The target was a transcriptional regulator from Bradyrhizobium, possibly a single domain of it, with this sequence: MRYEKQTFVEKARLAWGTPAPDWIQVLAEEADRVTATRAAKNIGYSAAVLSHVFANNYKGDLGAVEQKVRGALLGVKVMCPVYGEIGRDQCLDLQKNGPPFSSEASGRCYRSCRGIGGIPKCPNSRIPDGAR

The starting binder was an antibody Fv with these heavy and light chains: VH: DVQLQESGPSLVKPSQTLSLTCSVTGDSITNNYWSWIRKFPGNRLEYMGYVSASGYTYYNPSLKSRISITRDTSKNQYYLDLNSVTTEDTATYYCANNAKDYWGQGTLVTVSA VL: DIVLTQSPATLSVTPGNSVSLSCRASQSVNKYLHWYQQKSHESPRLLIKFASTRVSGIPSRFSGSGSGTDFTLSINSVETEDFGMYFCQQGETLPITFGGGTKLEIK

Co-folded model of the target and the binder:
Amino acid sequence: MRYEKQTFVEKARLAWGTPAPDWIQVLAEEADRVTATRAAKNIGYSAAVLSHVFANNYKGDLGAVEQKVRGALLGVKVMCPVYGEIGRDQCLDLQKNGPPFSSEASGRCYRSCRGIGGIPKCPNSRIPDGAR
Amino acid sequence: DVQLQESGPSLVKPSQTLSLTCSVTGDSITNNYWSWIRKFPGNRLEYMGYVSASGYTYYNPSLKSRISITRDTSKNQYYLDLNSVTTEDTATYYCANNAKDYWGQGTLVTVSA
Amino acid sequence: DIVLTQSPATLSVTPGNSVSLSCRASQSVNKYLHWYQQKSHESPRLLIKFASTRVSGIPSRFSGSGSGTDFTLSINSVETEDFGMYFCQQGETLPITFGGGTKLEIK
Repeated sequence: MRYEKQTFVEKARLAWGTPAPDWIQVLAEEADRVTATRAAKNIGYSAAVLSHVFANNYKGDLGAVEQKVRGALLGVKVMCPVYGEIGRDQCLDLQKNGPPFSSEASGRCYRSCRGIGGIPKCPNSRIPDGAR
Repeated sequence: DVQLQESGPSLVKPSQTLSLTCSVTGDSITNNYWSWIRKFPGNRLEYMGYVSASGYTYYNPSLKSRISITRDTSKNQYYLDLNSVTTEDTATYYCANNAKDYWGQGTLVTVSA
Repeated sequence: DIVLTQSPATLSVTPGNSVSLSCRASQSVNKYLHWYQQKSHESPRLLIKFASTRVSGIPSRFSGSGSGTDFTLSINSVETEDFGMYFCQQGETLPITFGGGTKLEIK
């Protein structure tokens, strides 16, 4: 039996206009396909964050959500100075890591993302200049 | 409370690049996507493209590789560059977010020798 | 690209009378059809979204109907402030496209 419920695509189009931006459309389609909870987990967020994003009312870093979606669901890659070609979503996850480091490579990545220890700052970093 | 304001030259010579600035106040440009739309003489509207919250772009295929939309998040501005203009690019240019029904006042750009 | 054909191009009406403006799409746009008003020297203003949903603050004399390819904007008892251009816009497929407009003018 079909219920008269608004899809996440319909919610997003209401709030973002039609057509919604491609990454919003893709995220909404995924949430419709697998549930908002599972779609959110796939990109490292909560269903509550997706609800705010679809309503065009997210108070956090929307650009970070977009880049996670583009990496995880649209296949966008970046060239990491330490790990080579990786998904943009993986790149964002690596930027969250800090001491203690699990490997020599993770320590190099930490310094590269921040531009410290005599290492130029990675162009893929979203970490503000001077932040830790 | 969100306001958009176009600025740039009102006259551009053929074959040059048309460059416009949209200044956004009342919200951060990283919190939404932002568009350029133009209205030709005779009232035809054309959607030109957008820049996303993270800086990705969409361009109308009709403009092919002539269009570039960029931004400066520190100034809360985004930009239109339209290369190799002709007199057919004479139009009123709007910066906009039509999901929120935000529009600038529009700026007329005339392409003329 | 989806072509939107608006008719008539010009509609002359005496204030107090009702009018209907047509927008026809070259292929189905489902409900993703929106109506804008643009008065002289002003930016476009969204009136109706998703074919029939009136935007907050828009007078109830404006209504929209249709789905698929045929859409109508109705203005019941036209007022003097309603004169100007009316555009439909589809949002089913990028690029967004607009109709050619209907000019509503005083008879």

The site centred on a target loop running from Gly17 to Pro21, flanked by helical residues Arg13 to Trp16 and Asp22. It also took in Asn56, on another loop, and a helical patch of Leu62, Gly63, Glu66, Gln67 and Arg70. The light chain mainly faced Arg13, Leu14, Thr18 and Pro19, while the heavy chain covered Trp16, Pro21, Asn56 and the patch around Glu66.

Antibody residues are marked heavy or light and numbered sequentially along each chain; all others belong to the target. Every structure and binding effect described here was computed, and none is an experimental result.

## Variant 1: light 93

Replacing light threonine 93 with isoleucine left the prediction essentially level. The threonine, in CDR-L3, had only grazed Pro19, and the isoleucine made no lasting contact, so the position seemed to contribute little. Heavy Ala99 lost touch with Trp16 and heavy Lys100 lost its hydrogen bond to the Asn56 backbone, at no evident cost. The starting design remained the running best.

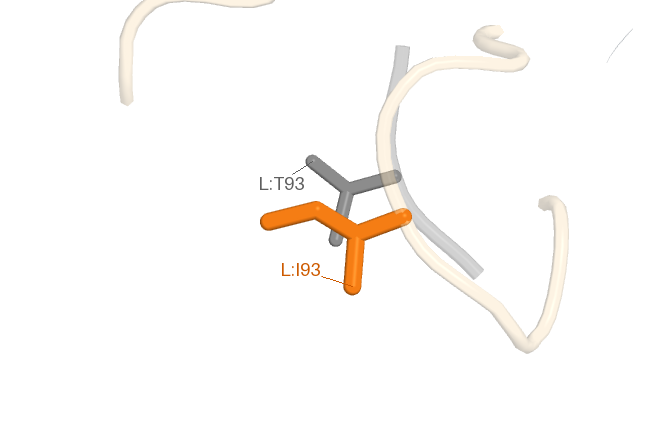
Light threonine 93 to isoleucine, with the old side chain gray and the new one orange; target residues are blue in these close-ups, though none is near enough to appear here. In every panel, a dashed line is a polar contact in that particular model; the description keeps to bonds found in a majority of the models.

## Variant 2: light 91 and 93

With light glycine 91 changed to leucine and light threonine 93 to histidine, the antibody was far less likely to bind, by the model. Gly91 had brushed Arg13, Thr18 and Pro19, but the variant could not be placed reliably on the target, so there were no new contacts to read. A leucine may have crowded the space that glycine left open, although the histidine could also have contributed. Neither was kept.

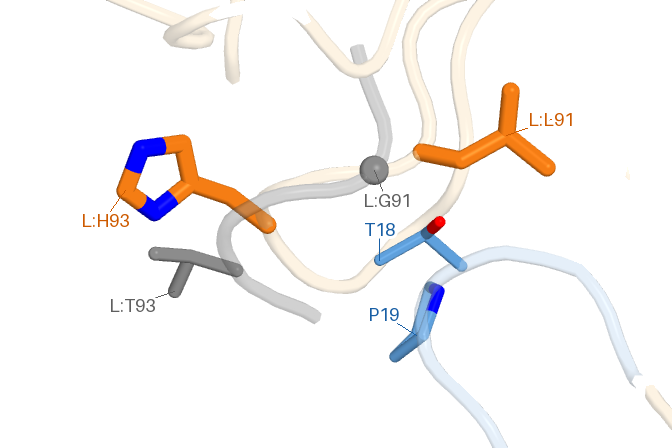
Light glycine 91 to leucine and threonine 93 to histidine, with target Thr18 and Pro19.

## Variant 3: light 32

The replacement of light tyrosine 32 with leucine came out far ahead in the prediction. In CDR-L1, the tyrosine had rested against Arg13 and Thr18, whereas the leucine touched only Thr18. Those contacts alone did not explain so large a gain. Perhaps a compact aliphatic side chain let the target loop settle more comfortably than the long, rigid ring had. This variant became the running best.

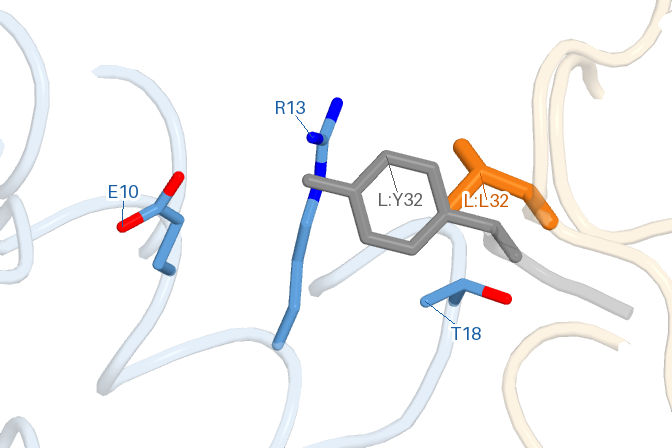
Light tyrosine 32 to leucine, with target Glu10, Arg13 and Thr18.

## Variant 4: heavy 98

Changing heavy asparagine 98 to arginine made the antibody more likely to bind, by the model. The asparagine, in CDR-H3, had no stable contact with the target, but the arginine formed a hydrogen bond to the Thr18 backbone. Arginine is long and ends in a group rich in hydrogen-bond donors, which probably let it reach a carbonyl beyond the range of asparagine. It joined light Leu32 in the running best.

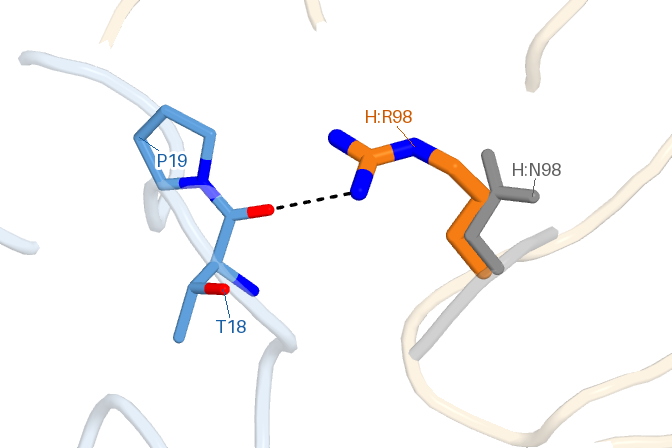
Heavy asparagine 98 to arginine, with target Thr18 and Pro19.

## Variant 5: heavy 54

Heavy serine 54 to lysine fell far behind the running best in the prediction. The serine, in CDR-H2, had nestled against Gly63, Glu66 and Gln67, hydrogen bonding to Glu66 through both its backbone and its hydroxyl. Lysine kept the backbone bond but lost the side-chain bond and the contact with Gln67, and neighbouring heavy Ala53 lost its own backbone bond to Glu66. Despite its positive charge, lysine formed no salt bridge with the glutamate. Serine stayed.

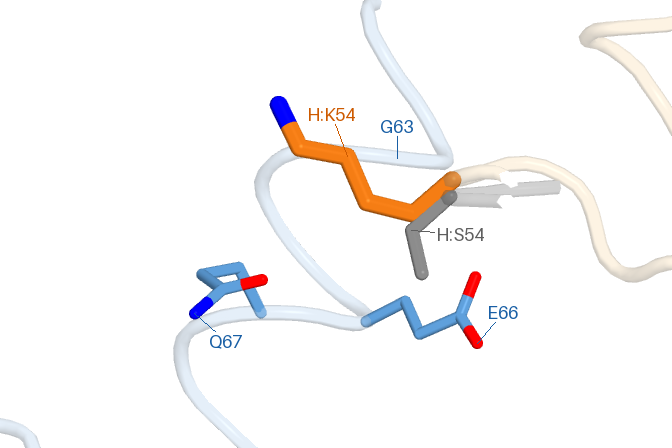
Heavy serine 54 to lysine, with target Gly63, Glu66 and Gln67.

## Variant 6: heavy 54

When heavy serine 54 became asparagine, the model again judged binding far less likely. Yet asparagine preserved the serine's contacts and added hydrogen bonds to Gln67, Arg126 and the Gly63 backbone, while heavy Tyr56 came to lean on Glu66. The visible loss, as with lysine, was the bond from heavy Ala53 to Glu66. A side chain larger than serine may have disturbed the fit of CDR-H2 against the helix in a way that extra hydrogen bonds could not repay. The running best was unchanged.

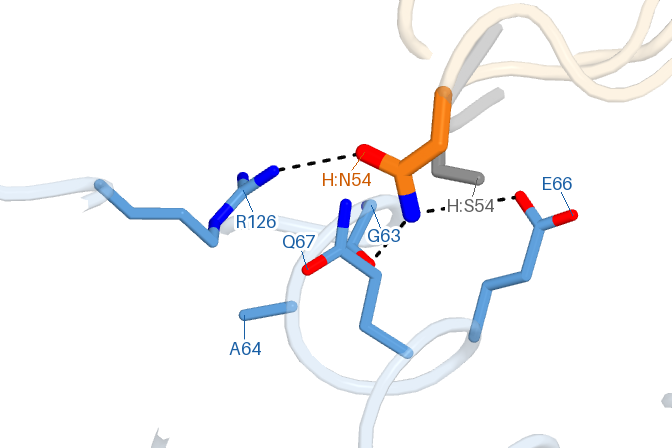
Heavy serine 54 to asparagine, with target Gly63, Ala64, Glu66, Gln67 and Arg126.

## Variant 7: heavy 54 and light 96

Heavy serine 54 to arginine, together with light isoleucine 96 to valine, came out behind in the prediction. Arginine still lay against Gly63, Glu66 and Gln67 and kept the backbone bond to Glu66, but did not replace the bond made by the hydroxyl. In CDR-L3, the isoleucine had pressed against Pro19, while the shorter valine only skimmed Thr18 and Pro19. The result fitted a preference for serine at heavy 54, though the two effects could not be separated. The pair was dropped.

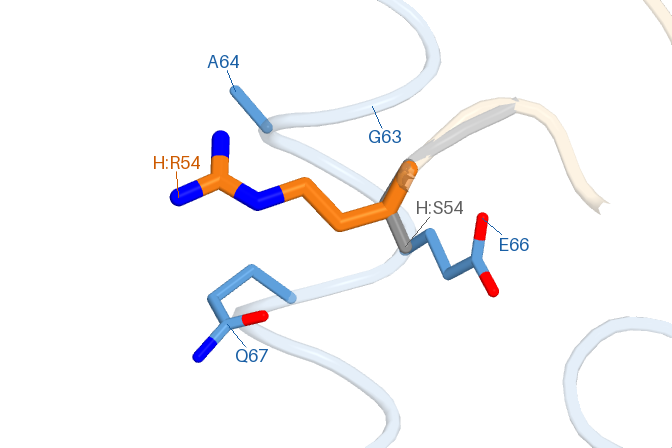
Heavy serine 54 to arginine, with target Gly63, Ala64, Glu66 and Gln67.

## Variant 8: light 91 and 94

A variant combining light glycine 91 to arginine with light leucine 94 to isoleucine was much less likely to bind, by the model. Gly91 had been in faint contact with Thr18 and Pro19, and Leu94 had sat against Pro19. After the replacements, no trustworthy binding arrangement emerged. As in variant 2, a large side chain at light 91 was a plausible cause, but the isoleucine was not tested alone. Both were discarded.

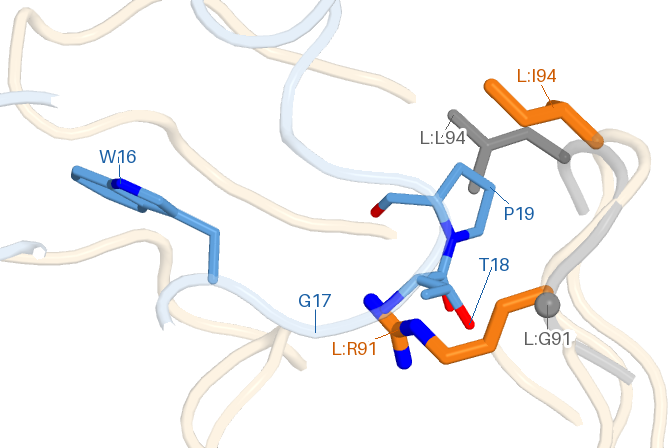
Light glycine 91 to arginine and leucine 94 to isoleucine, laid onto the earlier design's pose, with target Trp16, Gly17, Thr18 and Pro19.

## Variant 9: light 94 and 96

Light leucine 94 to tyrosine, paired with light isoleucine 96 to valine, came out ahead in the prediction. Where leucine had touched only Pro19, tyrosine lay against Pro19 and Ala20 and hydrogen bonded to the backbone of both. Its ring and hydroxyl seemed well suited to a loop offering nonpolar side chains beside exposed backbone. Valine maintained the isoleucine's contact with Pro19.

Heavy Tyr50 also regained its starting contact with Pro21, and light Gln89 its bond to the Thr18 backbone. Although the tyrosine showed the more obvious change, the gain belonged to the pair, and both entered the running best.

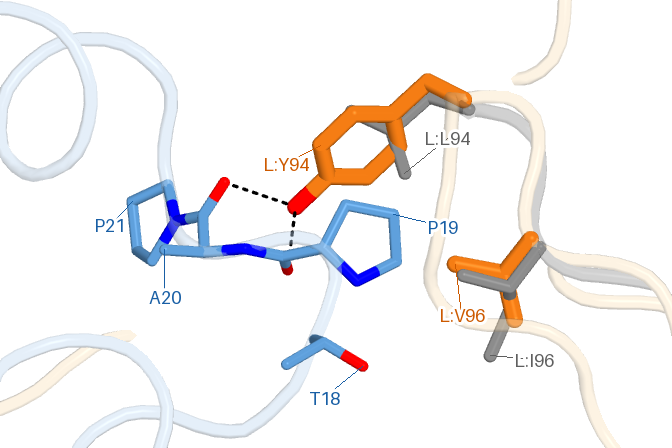
Light leucine 94 to tyrosine and isoleucine 96 to valine, with target Thr18, Pro19, Ala20 and Pro21.

## Variant 10: light 91 and 92

Changing light glycine 91 to asparagine and light glutamate 92 to leucine put the design far behind in the prediction. In the running best, Gly91 lightly touched Thr18 and Pro19, and Glu92, no longer in its starting salt bridge with Arg13, only brushed Pro19. The asparagine met Gly17 and made a backbone-to-backbone hydrogen bond with Thr18, while the leucine contacted Leu14 and bonded to Arg13 through its backbone. These contacts arose in a different pose, however, suggesting that the pair did not suit the previous fit. Neither was carried forward.

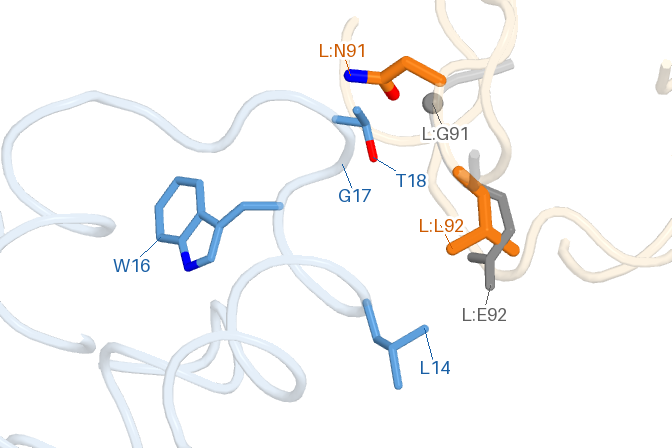
Light glycine 91 to asparagine and glutamate 92 to leucine, with the old binder laid onto the new pose beside target Leu14, Trp16, Gly17 and Thr18.

## Variant 11: heavy 32

By the model, heavy asparagine 32 to isoleucine made binding far less likely. The asparagine, in CDR-H1, had hydrogen bonded to Asn56. Isoleucine has no polar group in its side chain and made only glancing contact with Asn56 and Leu62. Heavy Tyr33 gained a bond to Glu66, but heavy Tyr50 slipped off Pro21 and light Tyr94 off Ala20. The asparagine may therefore have helped position the wider interface, and it was retained.

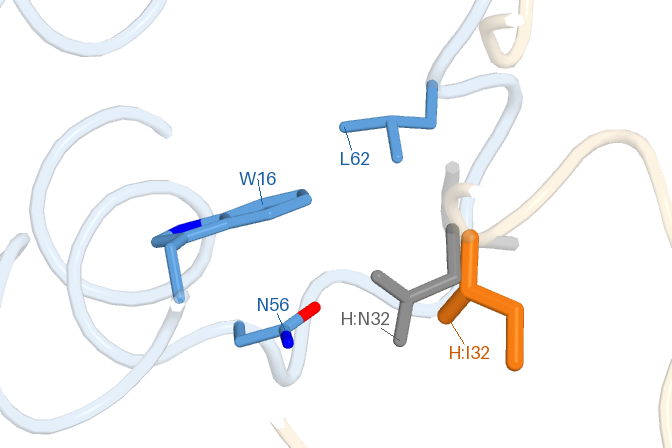
Heavy asparagine 32 to isoleucine, with target Trp16, Asn56 and Leu62.

## Variant 12: heavy 33 and 98

The combination of heavy tyrosine 33 to tryptophan and heavy arginine 98 to serine finished behind in the prediction. Like tyrosine, tryptophan bonded to the Trp16 backbone and lay against Trp16 and Pro21, and it also reached Ala20. Serine had no persistent contact, whereas arginine had by then been bonding to the backbone of both Thr18 and Pro19. Heavy Tyr50 gained a hydrogen bond to Asp22 but left Pro21, and light Tyr94 no longer rested on Ala20. Losing the arginine was a likely cost, though the tryptophan's own effect remained unknown. The running best stood.

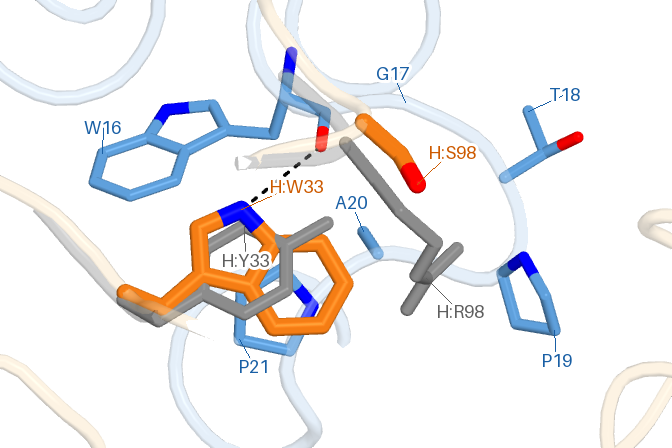
Heavy tyrosine 33 to tryptophan and arginine 98 to serine, with the target stretch from Trp16 to Pro21.

## Variant 13: heavy 50

With heavy tyrosine 50 changed to lysine, the antibody was less likely to bind, by the model. The CDR-H2 tyrosine had covered Pro21 and bonded to the Asp22 backbone; lysine scarcely reached Pro21 and did not pair with Asp22. Heavy Lys100 re-engaged Asn56, but heavy Arg98 lost its bond to Pro19, light Gln89 its bond to Thr18, and light Leu32 a contact it had acquired with Arg13. A flat ring probably suited the proline better than a flexible, charged chain, and tyrosine was kept.

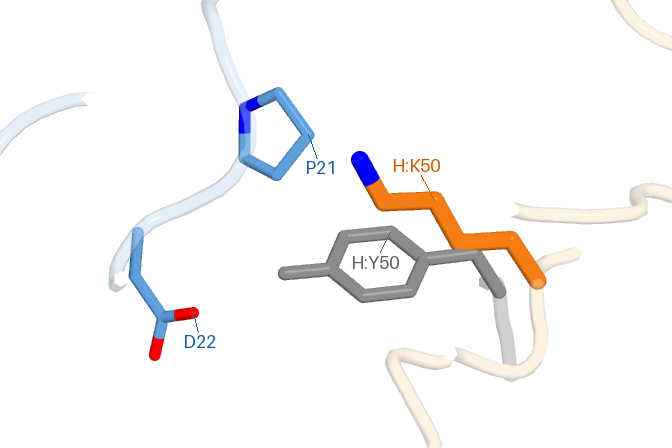
Heavy tyrosine 50 to lysine, with target Pro21 and Asp22.

## Variant 14: heavy 98

Heavy arginine 98 to leucine landed far behind in the prediction. Leucine could not reproduce the arginine's hydrogen bonds to the Thr18 and Pro19 backbone, and it hardly touched Thr18. Heavy Lys100 recovered its bond to the Asn56 backbone, but heavy Asn32 lost Asn56, heavy Tyr50 lost Pro21 and heavy Ala53 lost Glu66. Taken with asparagine and serine, this suggested that the position needed both reach and hydrogen-bond donors. Arginine stayed.

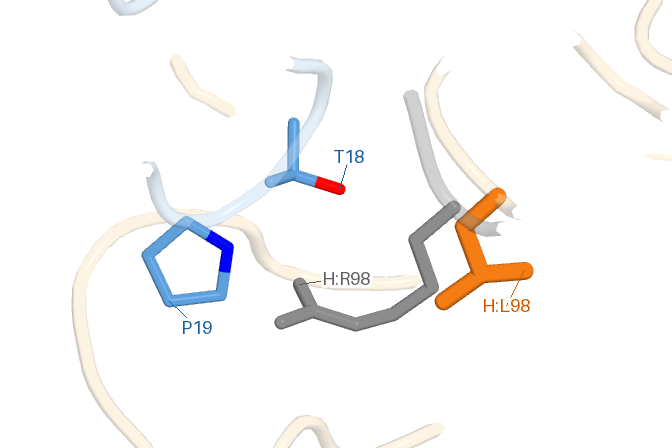
Heavy arginine 98 to leucine, with target Thr18 and Pro19.

## The final design

The best design overall was variant 9, which carried light tyrosine 32 to leucine, heavy asparagine 98 to arginine, light leucine 94 to tyrosine and light isoleucine 96 to valine. It came out far ahead of the start in the prediction, with a confidently modelled interface.

Its sequences were: VH: DVQLQESGPSLVKPSQTLSLTCSVTGDSITNNYWSWIRKFPGNRLEYMGYVSASGYTYYNPSLKSRISITRDTSKNQYYLDLNSVTTEDTATYYCANRAKDYWGQGTLVTVSA VL: DIVLTQSPATLSVTPGNSVSLSCRASQSVNKLLHWYQQKSHESPRLLIKFASTRVSGIPSRFSGSGSGTDFTLSINSVETEDFGMYFCQQGETYPVTFGGGTKLEIK

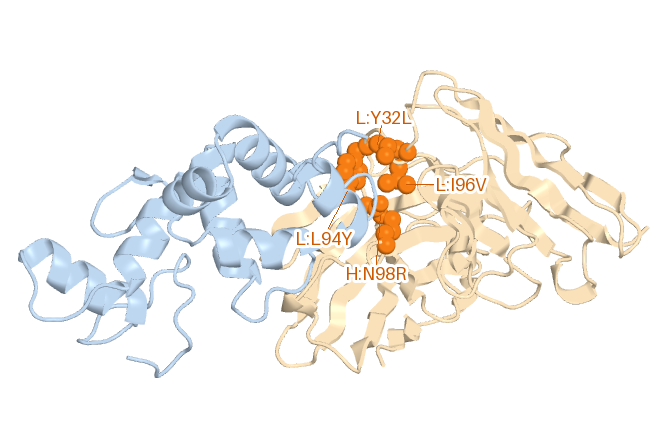
The whole final complex, with the target pale blue, the binder pale orange and the side chains that differ from the start shown as orange spheres.

## What the predictions favored

Along the target's Thr18 to Pro21 loop, the predictions favored backbone hydrogen bonds combined with close nonpolar contact. That meant a long donor, arginine, at heavy 98, a tyrosine ring at heavy 50 over Pro21, and tyrosine at light 94 paired with valine at light 96. At light 32, near Arg13 and Thr18, leucine was strongly preferred to tyrosine. Heavy Tyr33 and light His34, Phe50 and Gln89 also held this region, though none was varied alone.

Elsewhere, the model favored small polar residues: asparagine at heavy 32 for Asn56, and serine at heavy 54, which engaged Glu66 alongside heavy Ser52 and the heavy Ala53 backbone.

The predictions argued against larger side chains at heavy 54, lysine at heavy 50, and nonpolar replacements for heavy Asn32 or Arg98. Light 91 looked safest as glycine, since every variant that changed it fell far behind, although each carried a second replacement. Neither a charge placed near an acidic target residue nor extra hydrogen bonds guaranteed better predicted binding.